A tryptophan stands out on the surface of the target, a non-specific serine/threonine protein kinase from Gammaproteobacteria. It sits in a loop just ahead of a proline and two acidic residues, offering a broad aromatic face beside a patch of negative charge. A 64-residue minibinder approaches this site with two helices.

Target sequence: MEKAETNLLEAIESGMSVEEKIMAVRQIIKGVKTIHDNDYVHRDLKPANILKYSDGRYKISDFGLVKDLNHVRAEVKTRFQPNGMGTDGYRAPEITESGLFSKQSDIYAIGGIINDIYSKNFTHKLKKVISKCREHWPEDRYADANELLIDFCKAMEVTP

Starting binder: MTLIMPPADDARAEIALRHLRLAAERLAGTPAGRALFQRYAAQRGYEVTIDDAEPVIRITRRPQ

The two are predicted to dock like this:
Amino acid sequence: MEKAETNLLEAIESGMSVEEKIMAVRQIIKGVKTIHDNDYVHRDLKPANILKYSDGRYKISDFGLVKDLNHVRAEVKTRFQPNGMGTDGYRAPEITESGLFSKQSDIYAIGGIINDIYSKNFTHKLKKVISKCREHWPEDRYADANELLIDFCKAMEVTP
Amino acid sequence: MTLIMPPADDARAEIALRHLRLAAERLAGTPAGRALFQRYAAQRGYEVTIDDAEPVIRITRRPQ
């Protein structure tokens, strides 16, 4: 039985090297791309749900995956909250206000994760990537995880 | 009730209109939900007109 050594939340708290930060973000975005390419939405991306294994790999927990047949999905039990934005850095406003989950709401969450990995200590180019992930309206964010991966890697001057 | 959508002329509009379609399906079943949907659409540059007699909900892009 393969067991996760820890998670990204604990890795952030312990300290991550420059190289480990880049590898973690690339692996997270590629994992989300795989989820989205199979027409799933994760819905609960946050550092605690990203697992770190003893070989240094980061992998996204499967918990909460939902098949995205329309590229936007409303959850039946979600209450409408007309004046609410999410209170943490990972939940997109349309989730809090309308219960609408999409690939674009997962991309919003990735922006929060990158922000936390770098602890607000980031270059101008990386700040732009984070800001685009976290645009208020989903249509102003990256259209897909591949577009995000390309921009992140360009900002960090690495290959995708 | 029939939902009439404008054409999407780029990828940004495609994402916006997909979100507006689902928001309409979730919200437009009640008068309070319709008011909120109209405000939500307006914030994104879309006008919503509702004609209960036909019946239709029509979404159009606001002129600039």
């Amino acid at each position: 039985m393969e067991k996760a050594e820890t998670n990204l939340l604990e890795a952030i708290e312990s300290g991550m090297s420059v190289e480990e930060k880049i590898m973690a973000v690339r692996q997270i975005i590629k994992g989300v791309k795989t989820i989205h390419d199979n027409d799933y939405v994760h819905r609960d991306l946050k550092p605690a749900n990203i697992l770190k294994y003893s070989d240094g790999r980061y992998k996204i927990s499967d918990f909460g995956l939902v098949k995205d047949l329309n590229h936007v999905r409303a959850e039946v039990k979600t209450r409408f909250q007309p004046n609410g934005m999410g209170t943490d850095g990972y939940r997109a406003p349309e989730i809090t206000e309308s219960g609408l989950f999409s690939k674009q709401s997962d991309i919003y969450a990735i922006g929060g994760i990158i922000n936390d990995i770098y602890s607000k200590n980031f270059t101008h180019k990386l700040k732009k990537v984070i800001s685009k992930c976290r645009e208020h309206w989903p249509e102003d964010r990256y259209a897909d995880a591949n577009e995000l991966l390309i921009d992140f890697c360009k900002a960090m001057e690495v290959t995708p | 009730m029939t939902l009439i959508m404008p054409p999407a002329d780029d990828a940004r509009a495609e994402i916006a209109l997909r979100h507006l379609r689902l928001a309409a399906e979730r919200l437009a079943g009640t008068p309070a939900g319709r008011a909120l949907f109209q405000r939500y659409a307006a914030q994104r540059g879309y006008e919503v007109t509702i004609d209960d007699a036909e019946p239709v909900i029509r979404i159009t892009r606001r002129p600039q």

All structures and binding changes described here are computational predictions, not experimental observations.

At the start, the binder's second helix surrounds the tryptophan, W137, with Y40, Q43 and R44. Its first helix lays R12, I15, A16 and H19 along the target's P138, E139 and D140. Each mutant is built from, and compared with, the best binder so far, called the parent.

## Mutant 1: R44K

R44K, in the second helix, is predicted to leave binding about the same. Like arginine, lysine rests against the target's W137 and forms a salt bridge with E139, so either long, positive side chain appears to suit this spot. Some first-helix contacts with the target's V72 and E75 disappear at no evident net cost. The parent keeps R44.

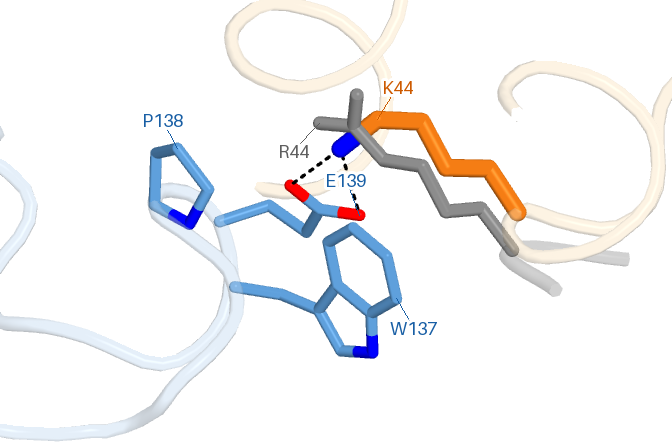
R44K beside target W137, P138 and E139, with the old side chain in gray, the new one in orange and the target's residues in blue. Here and below, any dashes link polar atoms that lie close in one sampled model; only those that persist from model to model count as bonds in the text.

## Mutant 2: Q43F

Q43F, one position earlier, is expected to hurt. The parent's glutamine lies against the target's W137, whereas the mutant cannot be placed reliably on the target. Pairing two aromatic rings sounds attractive, but a rigid phenyl group may not fit here. Q43 stays.

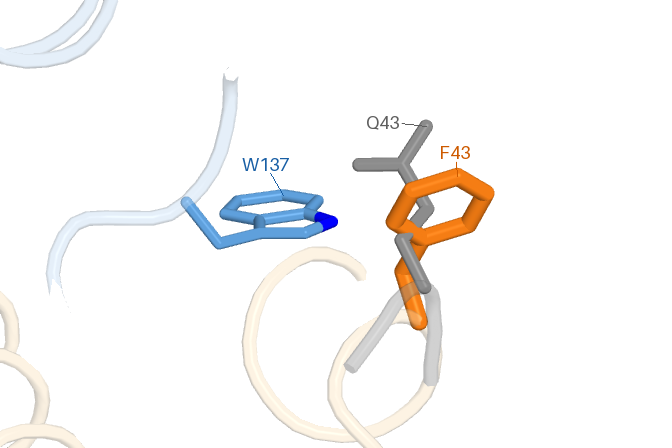
Q43F next to target W137.

## Mutant 3: R12Y and I15R

With R12Y and I15R in the first helix, the design is predicted to bind worse. In the parent, R12 forms a salt bridge with the target's D140, and I15 nestles among Q104, P138, E139 and A143. The mutant's binding mode is uncertain. Losing the charge pair, crowding a charge into the isoleucine's niche, or both could be responsible, and neither change is kept.

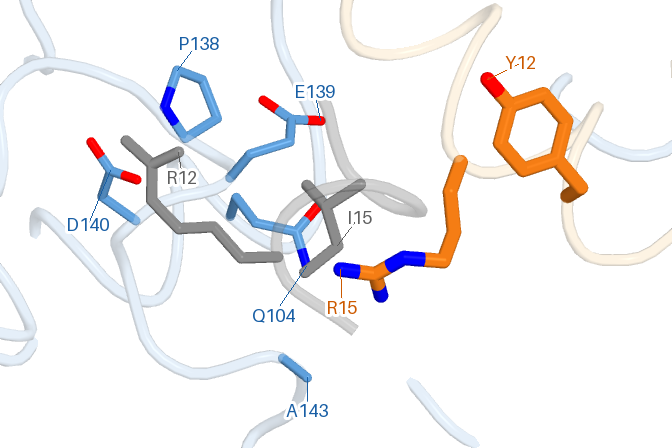
R12Y and I15R with target Q104, P138, E139, D140 and A143.

## Mutant 4: Y40Q

Y40Q, in the second helix, is predicted to stabilize the complex greatly. Glutamine preserves the tyrosine's contact with the target's W137 and adds a hydrogen bond to E97, whose carboxylate is a natural partner for an amide. That bond may contribute to the gain, which comes even though binder R26 loses its bond to the target's T78 backbone and binder L27 and L36 leave the target's F80. This mutant becomes the parent.

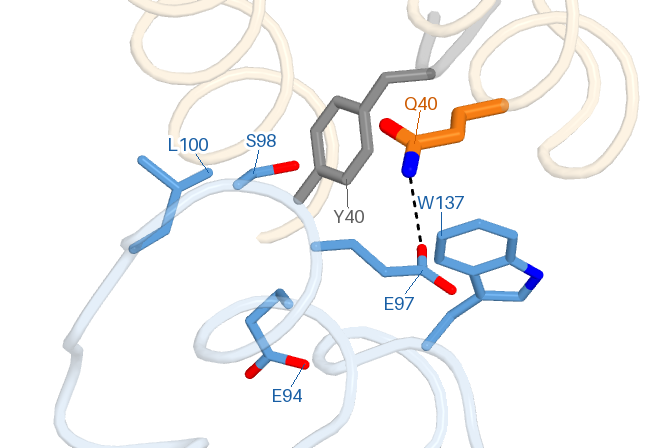
Y40Q among target E94, E97, S98, L100 and W137.

## Mutant 5: R12P

R12P is expected to hurt badly. Arginine leans on the target's E139 and pairs with D140, while the proline mutant finds no dependable position. Proline removes the positive charge and lacks the backbone amide hydrogen used in helical bonding, so it may disturb the first helix as well. The parent is unchanged.

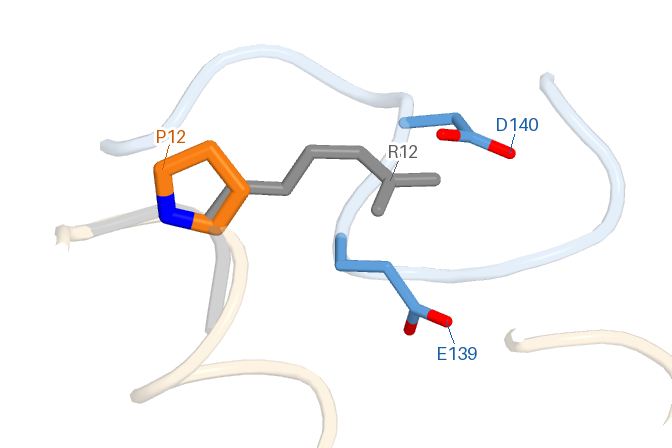
R12P laid onto the parent's pose, near target E139 and D140.

## Mutant 6: F37L

The F37L mutant is predicted to bind better. Neither residue at this second-helix position touches the target consistently, so direct contacts do not explain the result. A change in the binder's own packing is one possibility. L37 joins Q40 in the new parent.

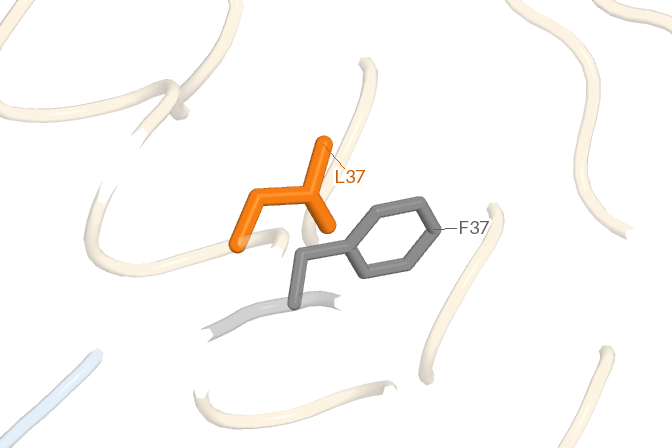
F37L, with no target residue close enough to be drawn.

## Mutant 7: R26W and R44Q

Together, R26W and R44Q are predicted to destabilize the complex severely. In the parent, R26 hydrogen-bonds to the backbone of the target's S98 and lies along G99 and L100, while R44 engages W137 and E139. No trustworthy arrangement emerges for the mutant. Each helix gives up an arginine that may anchor it, but their effects cannot be separated. Both arginines stay.

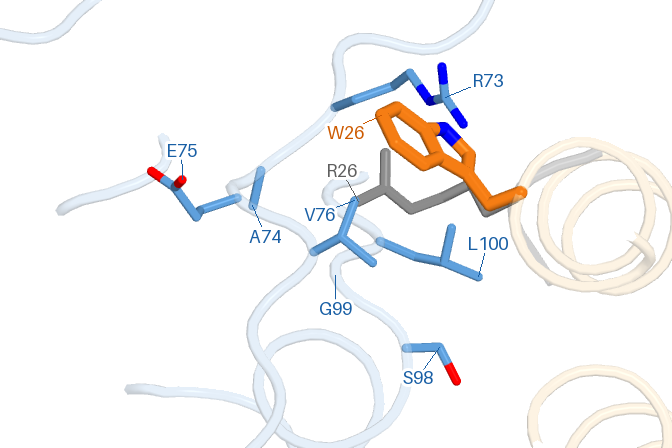
R26W laid onto the parent's pose, with target R73, A74, E75, V76, S98, G99 and L100.

## Mutant 8: H19R and Q40D

Combining H19R with Q40D is expected to hurt greatly. The parent's H19 hydrogen-bonds to the target's S102 and touches Q104 and P138, and its Q40 bonds to the target's E97 and S98. How the mutant would dock is unclear. Arginine may be too long for the histidine's site, and aspartate may be repelled by E97. The pair is dropped.

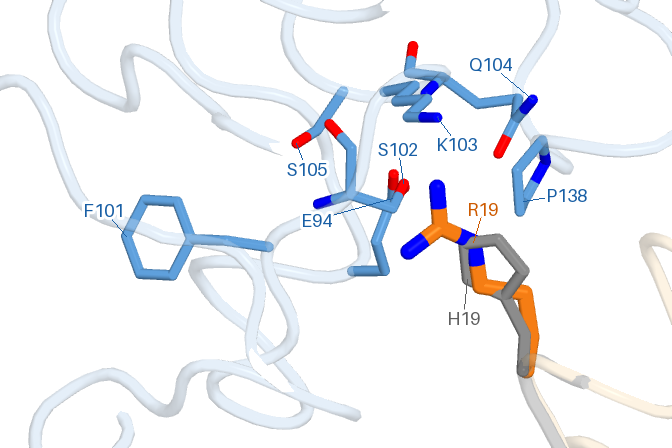
H19R laid onto the parent's pose, with target E94, F101, S102, K103, Q104, S105 and P138.

## Mutant 9: H19F

With H19F alone, predicted binding is far worse. Phenylalanine still reaches the target's P138 and now meets E94 and L100, but it cannot hydrogen-bond to S102. The binder shifts: its R44 gains contact with the target's E139, but I15 leaves P138, R26 loses its bond to the S98 backbone, and Q40 loses its bond to E97. Histidine's polar ring therefore seems to help hold the whole interface in register, and it is retained.

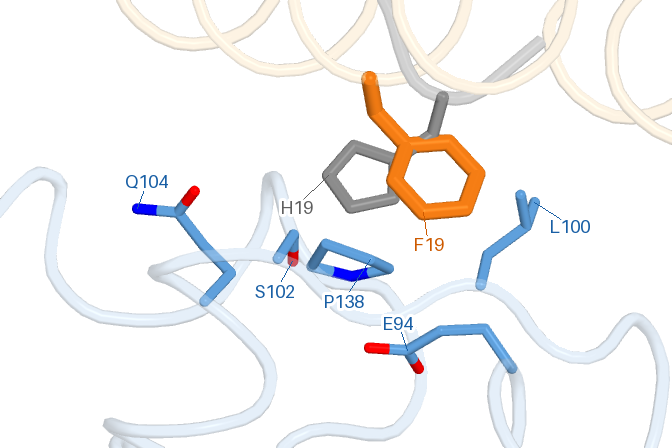
H19F among target E94, L100, S102, Q104 and P138.

## Mutant 10: L22F

L22F, in the first helix, is predicted to destabilize the complex. Leucine touches the target's H71 and L100, whereas phenylalanine keeps L100 and trades H71 for V72 and R73. The larger ring may fit less comfortably, though the contacts give no clear cause. L22 remains.

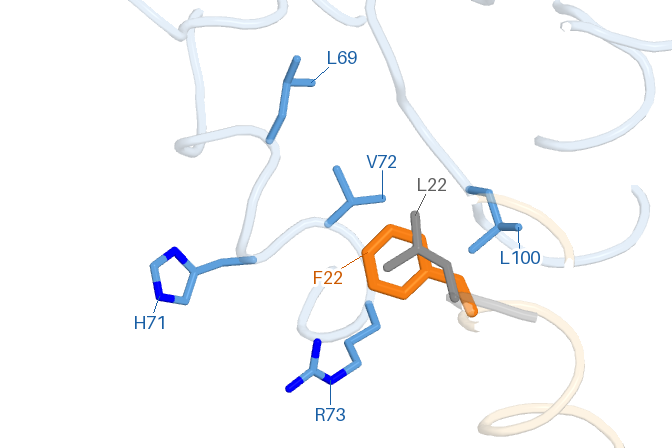
L22F with target L69, H71, V72, R73 and L100.

## Mutant 11: Q40Y and Q43V

Q40Y, which restores the starting tyrosine, comes with Q43V, and the pair is expected to help. Y40 keeps glutamine's hydrogen bonds to the target's E97 and S98 and now rests against both as well as W137. V43 also maintains contact with W137. Elsewhere, binder H19 gains a hydrogen bond to the target's Q104, while the target's E97 gains a contact from binder L36 and a salt bridge from binder R39.

Replacing this same tyrosine was strongly favored in mutant 4, but the binder then carried F37 and Q43. The best residue at position 40 may depend on its neighbors, or valine may supply the gain, since neither substitution is tested alone in this parent. Both are carried forward.

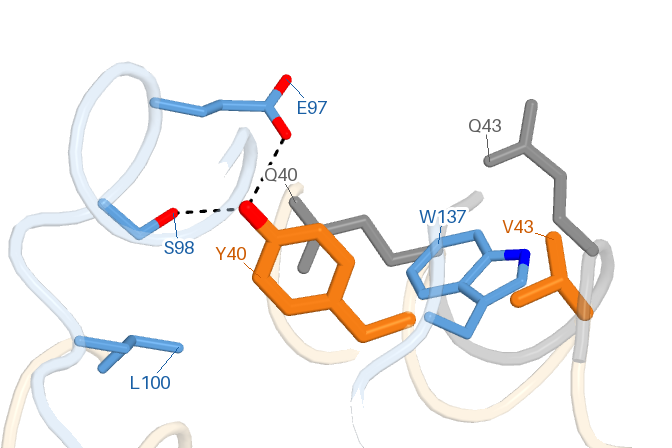
Q40Y and Q43V beside target E97, S98, L100 and W137.

## Mutant 12: L22G and L36V

A mutant carrying L22G and L36V is predicted to bind much worse. The parent's L22 only grazes the target's L100, F101 and S102, and glycine retains just a faint contact with L100. V36 loses the leucine's hold on the target's E97. New contacts appear, including a salt bridge from binder R18 to the target's D68, but binder H19 loses its bonds to S102 and Q104, and binder R26 leaves L100.

Glycine and valine both favor helices less than leucine does, which could help explain such widespread changes. Both leucines stay.

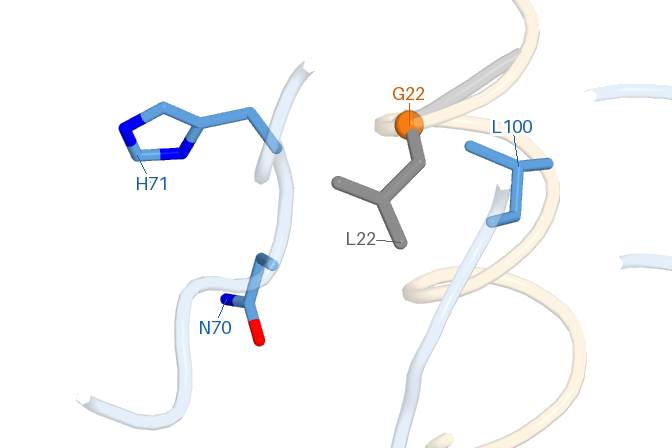
L22G with the parent laid onto the new pose, near target N70, H71 and L100.

## Mutant 13: L27A and R44P

L27A and R44P together are expected to do considerable harm. In the parent, L27 touches the target's S98, and R44 lies against W137 while pairing with E139. The mutant has no well-defined placement. Proline cannot form that salt bridge and may distort the second helix, although the shorter alanine could also contribute. Neither is adopted.

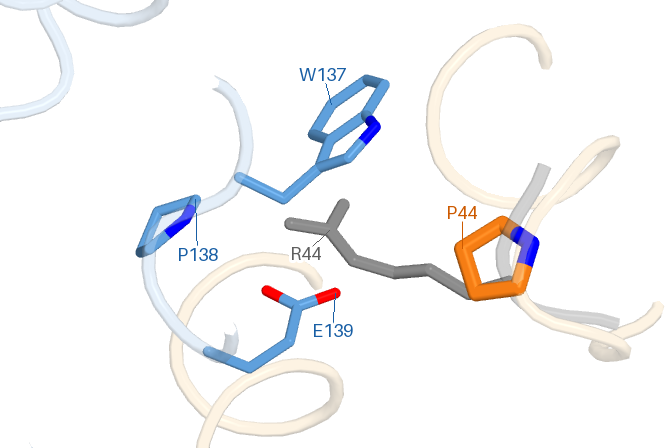
R44P laid onto the parent's pose, beside target W137, P138 and E139.

## Mutant 14: H19E

H19E is predicted to destabilize the complex strongly. Histidine bonds to the target's S102 and Q104 while sitting against P138, and with glutamate the binder's position becomes unreliable. A carboxylate offers neither a ring nor a hydrogen-bond donor, and its charge is probably unwelcome on this acidic surface. The parent keeps H19.

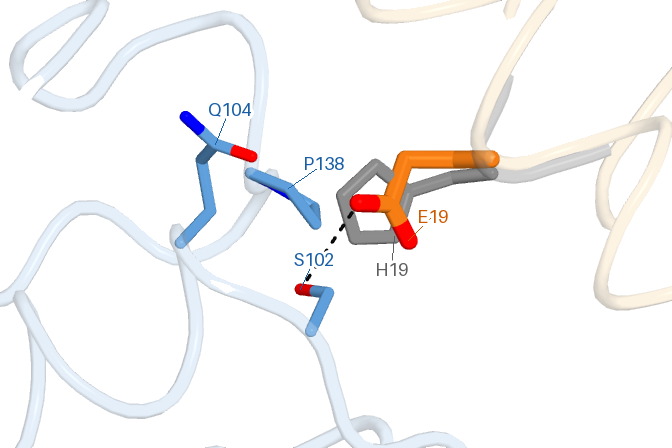
H19E with target S102, Q104 and P138.

## Mutant 15: I15N

The I15N mutant is predicted to bind far worse. Isoleucine fills the niche lined by the target's Q104, P138, E139 and A143, and no convincing complex is modelled with asparagine. Although some of those neighbors have polar tips, their carbon atoms likely form a surface that prefers a hydrophobic partner. I15 is retained.

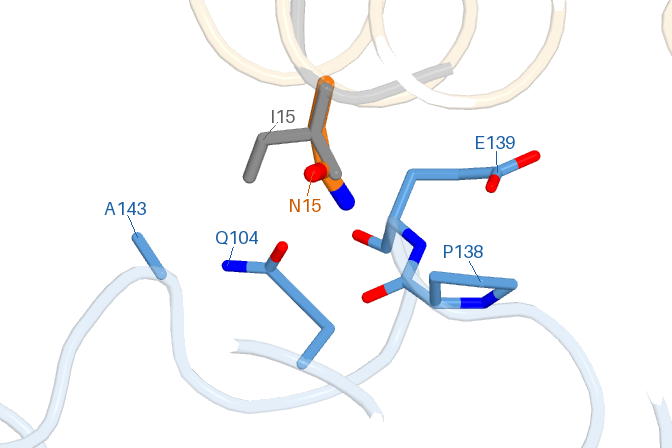
I15N laid onto the parent's pose, among target Q104, P138, E139 and A143.

## Mutant 16: L36R

L36R, in the second helix, is expected to hurt. Leucine rests against the target's E97, whereas arginine hydrogen-bonds to that residue's backbone without forming a salt bridge. Binder R39 already pairs with E97 in the parent, so another positive charge may offer too little to repay the lost packing. L36 stays.

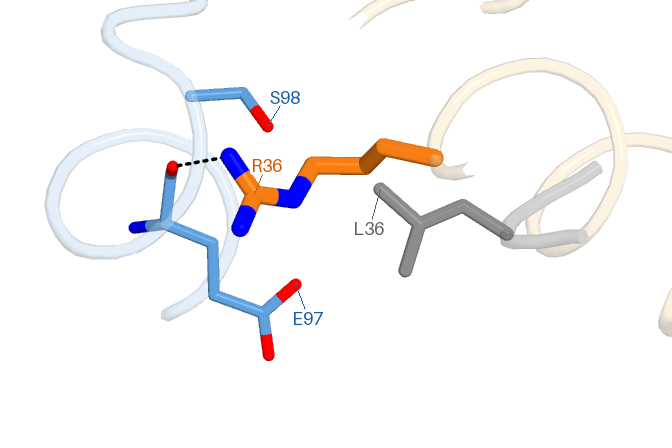
L36R next to target E97 and S98.

## What this target wants from a binder

The best design overall is mutant 11: MTLIMPPADDARAEIALRHLRLAAERLAGTPAGRALLQRYAAVRGYEVTIDDAEPVIRITRRPQ

It is predicted to bind far better than the starting binder, and its interface is modelled with confidence. Because position 40 returns to tyrosine, it differs from the start only by F37L and Q43V.

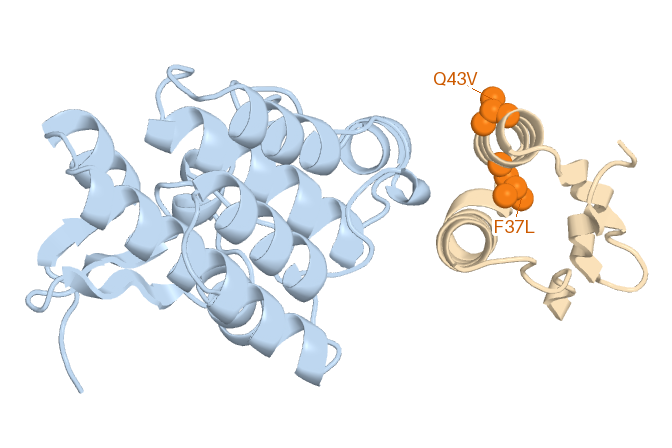
The whole final complex, with the target in pale blue, the binder in pale orange and the side chains changed by F37L and Q43V as orange spheres.

On the binder's first helix, the predictions favor a hydrophobic side chain at 15, beside the target's P138 and A143, and histidine at 19, bonding to S102 and Q104. Single substitutions give the clearest support for these two choices. The preferred design also has arginine at 12, pairing with the target's D140, and at 26, bonding to the S98 and G99 backbone, although the evidence there comes from proline or double mutants. Leucine fares best among the residues tried at 22.

On the second helix, the predictions favor covering the target's W137 while satisfying the nearby acids. Position 44 suits a long, positive side chain, arginine or lysine, that spans W137 and E139. Position 40 suits one that touches W137 and hydrogen-bonds to E97 and S98, either glutamine or tyrosine depending on context. Valine at 43 completes the cover, while binder L36 and R39 engage E97. Leucine is preferred to phenylalanine at 37 despite having no steady contact with the target.

The predictions disfavor phenylalanine at 19, 22 or 43, glutamate at 19, asparagine at 15 and arginine at 36, as well as every mutant that puts proline or glycine into a helix. A nearby ring or opposite charge is not enough to justify a substitution: the favored designs keep the hydrophobic niche filled and the hydrogen bonds of positions 19 and 40 in place.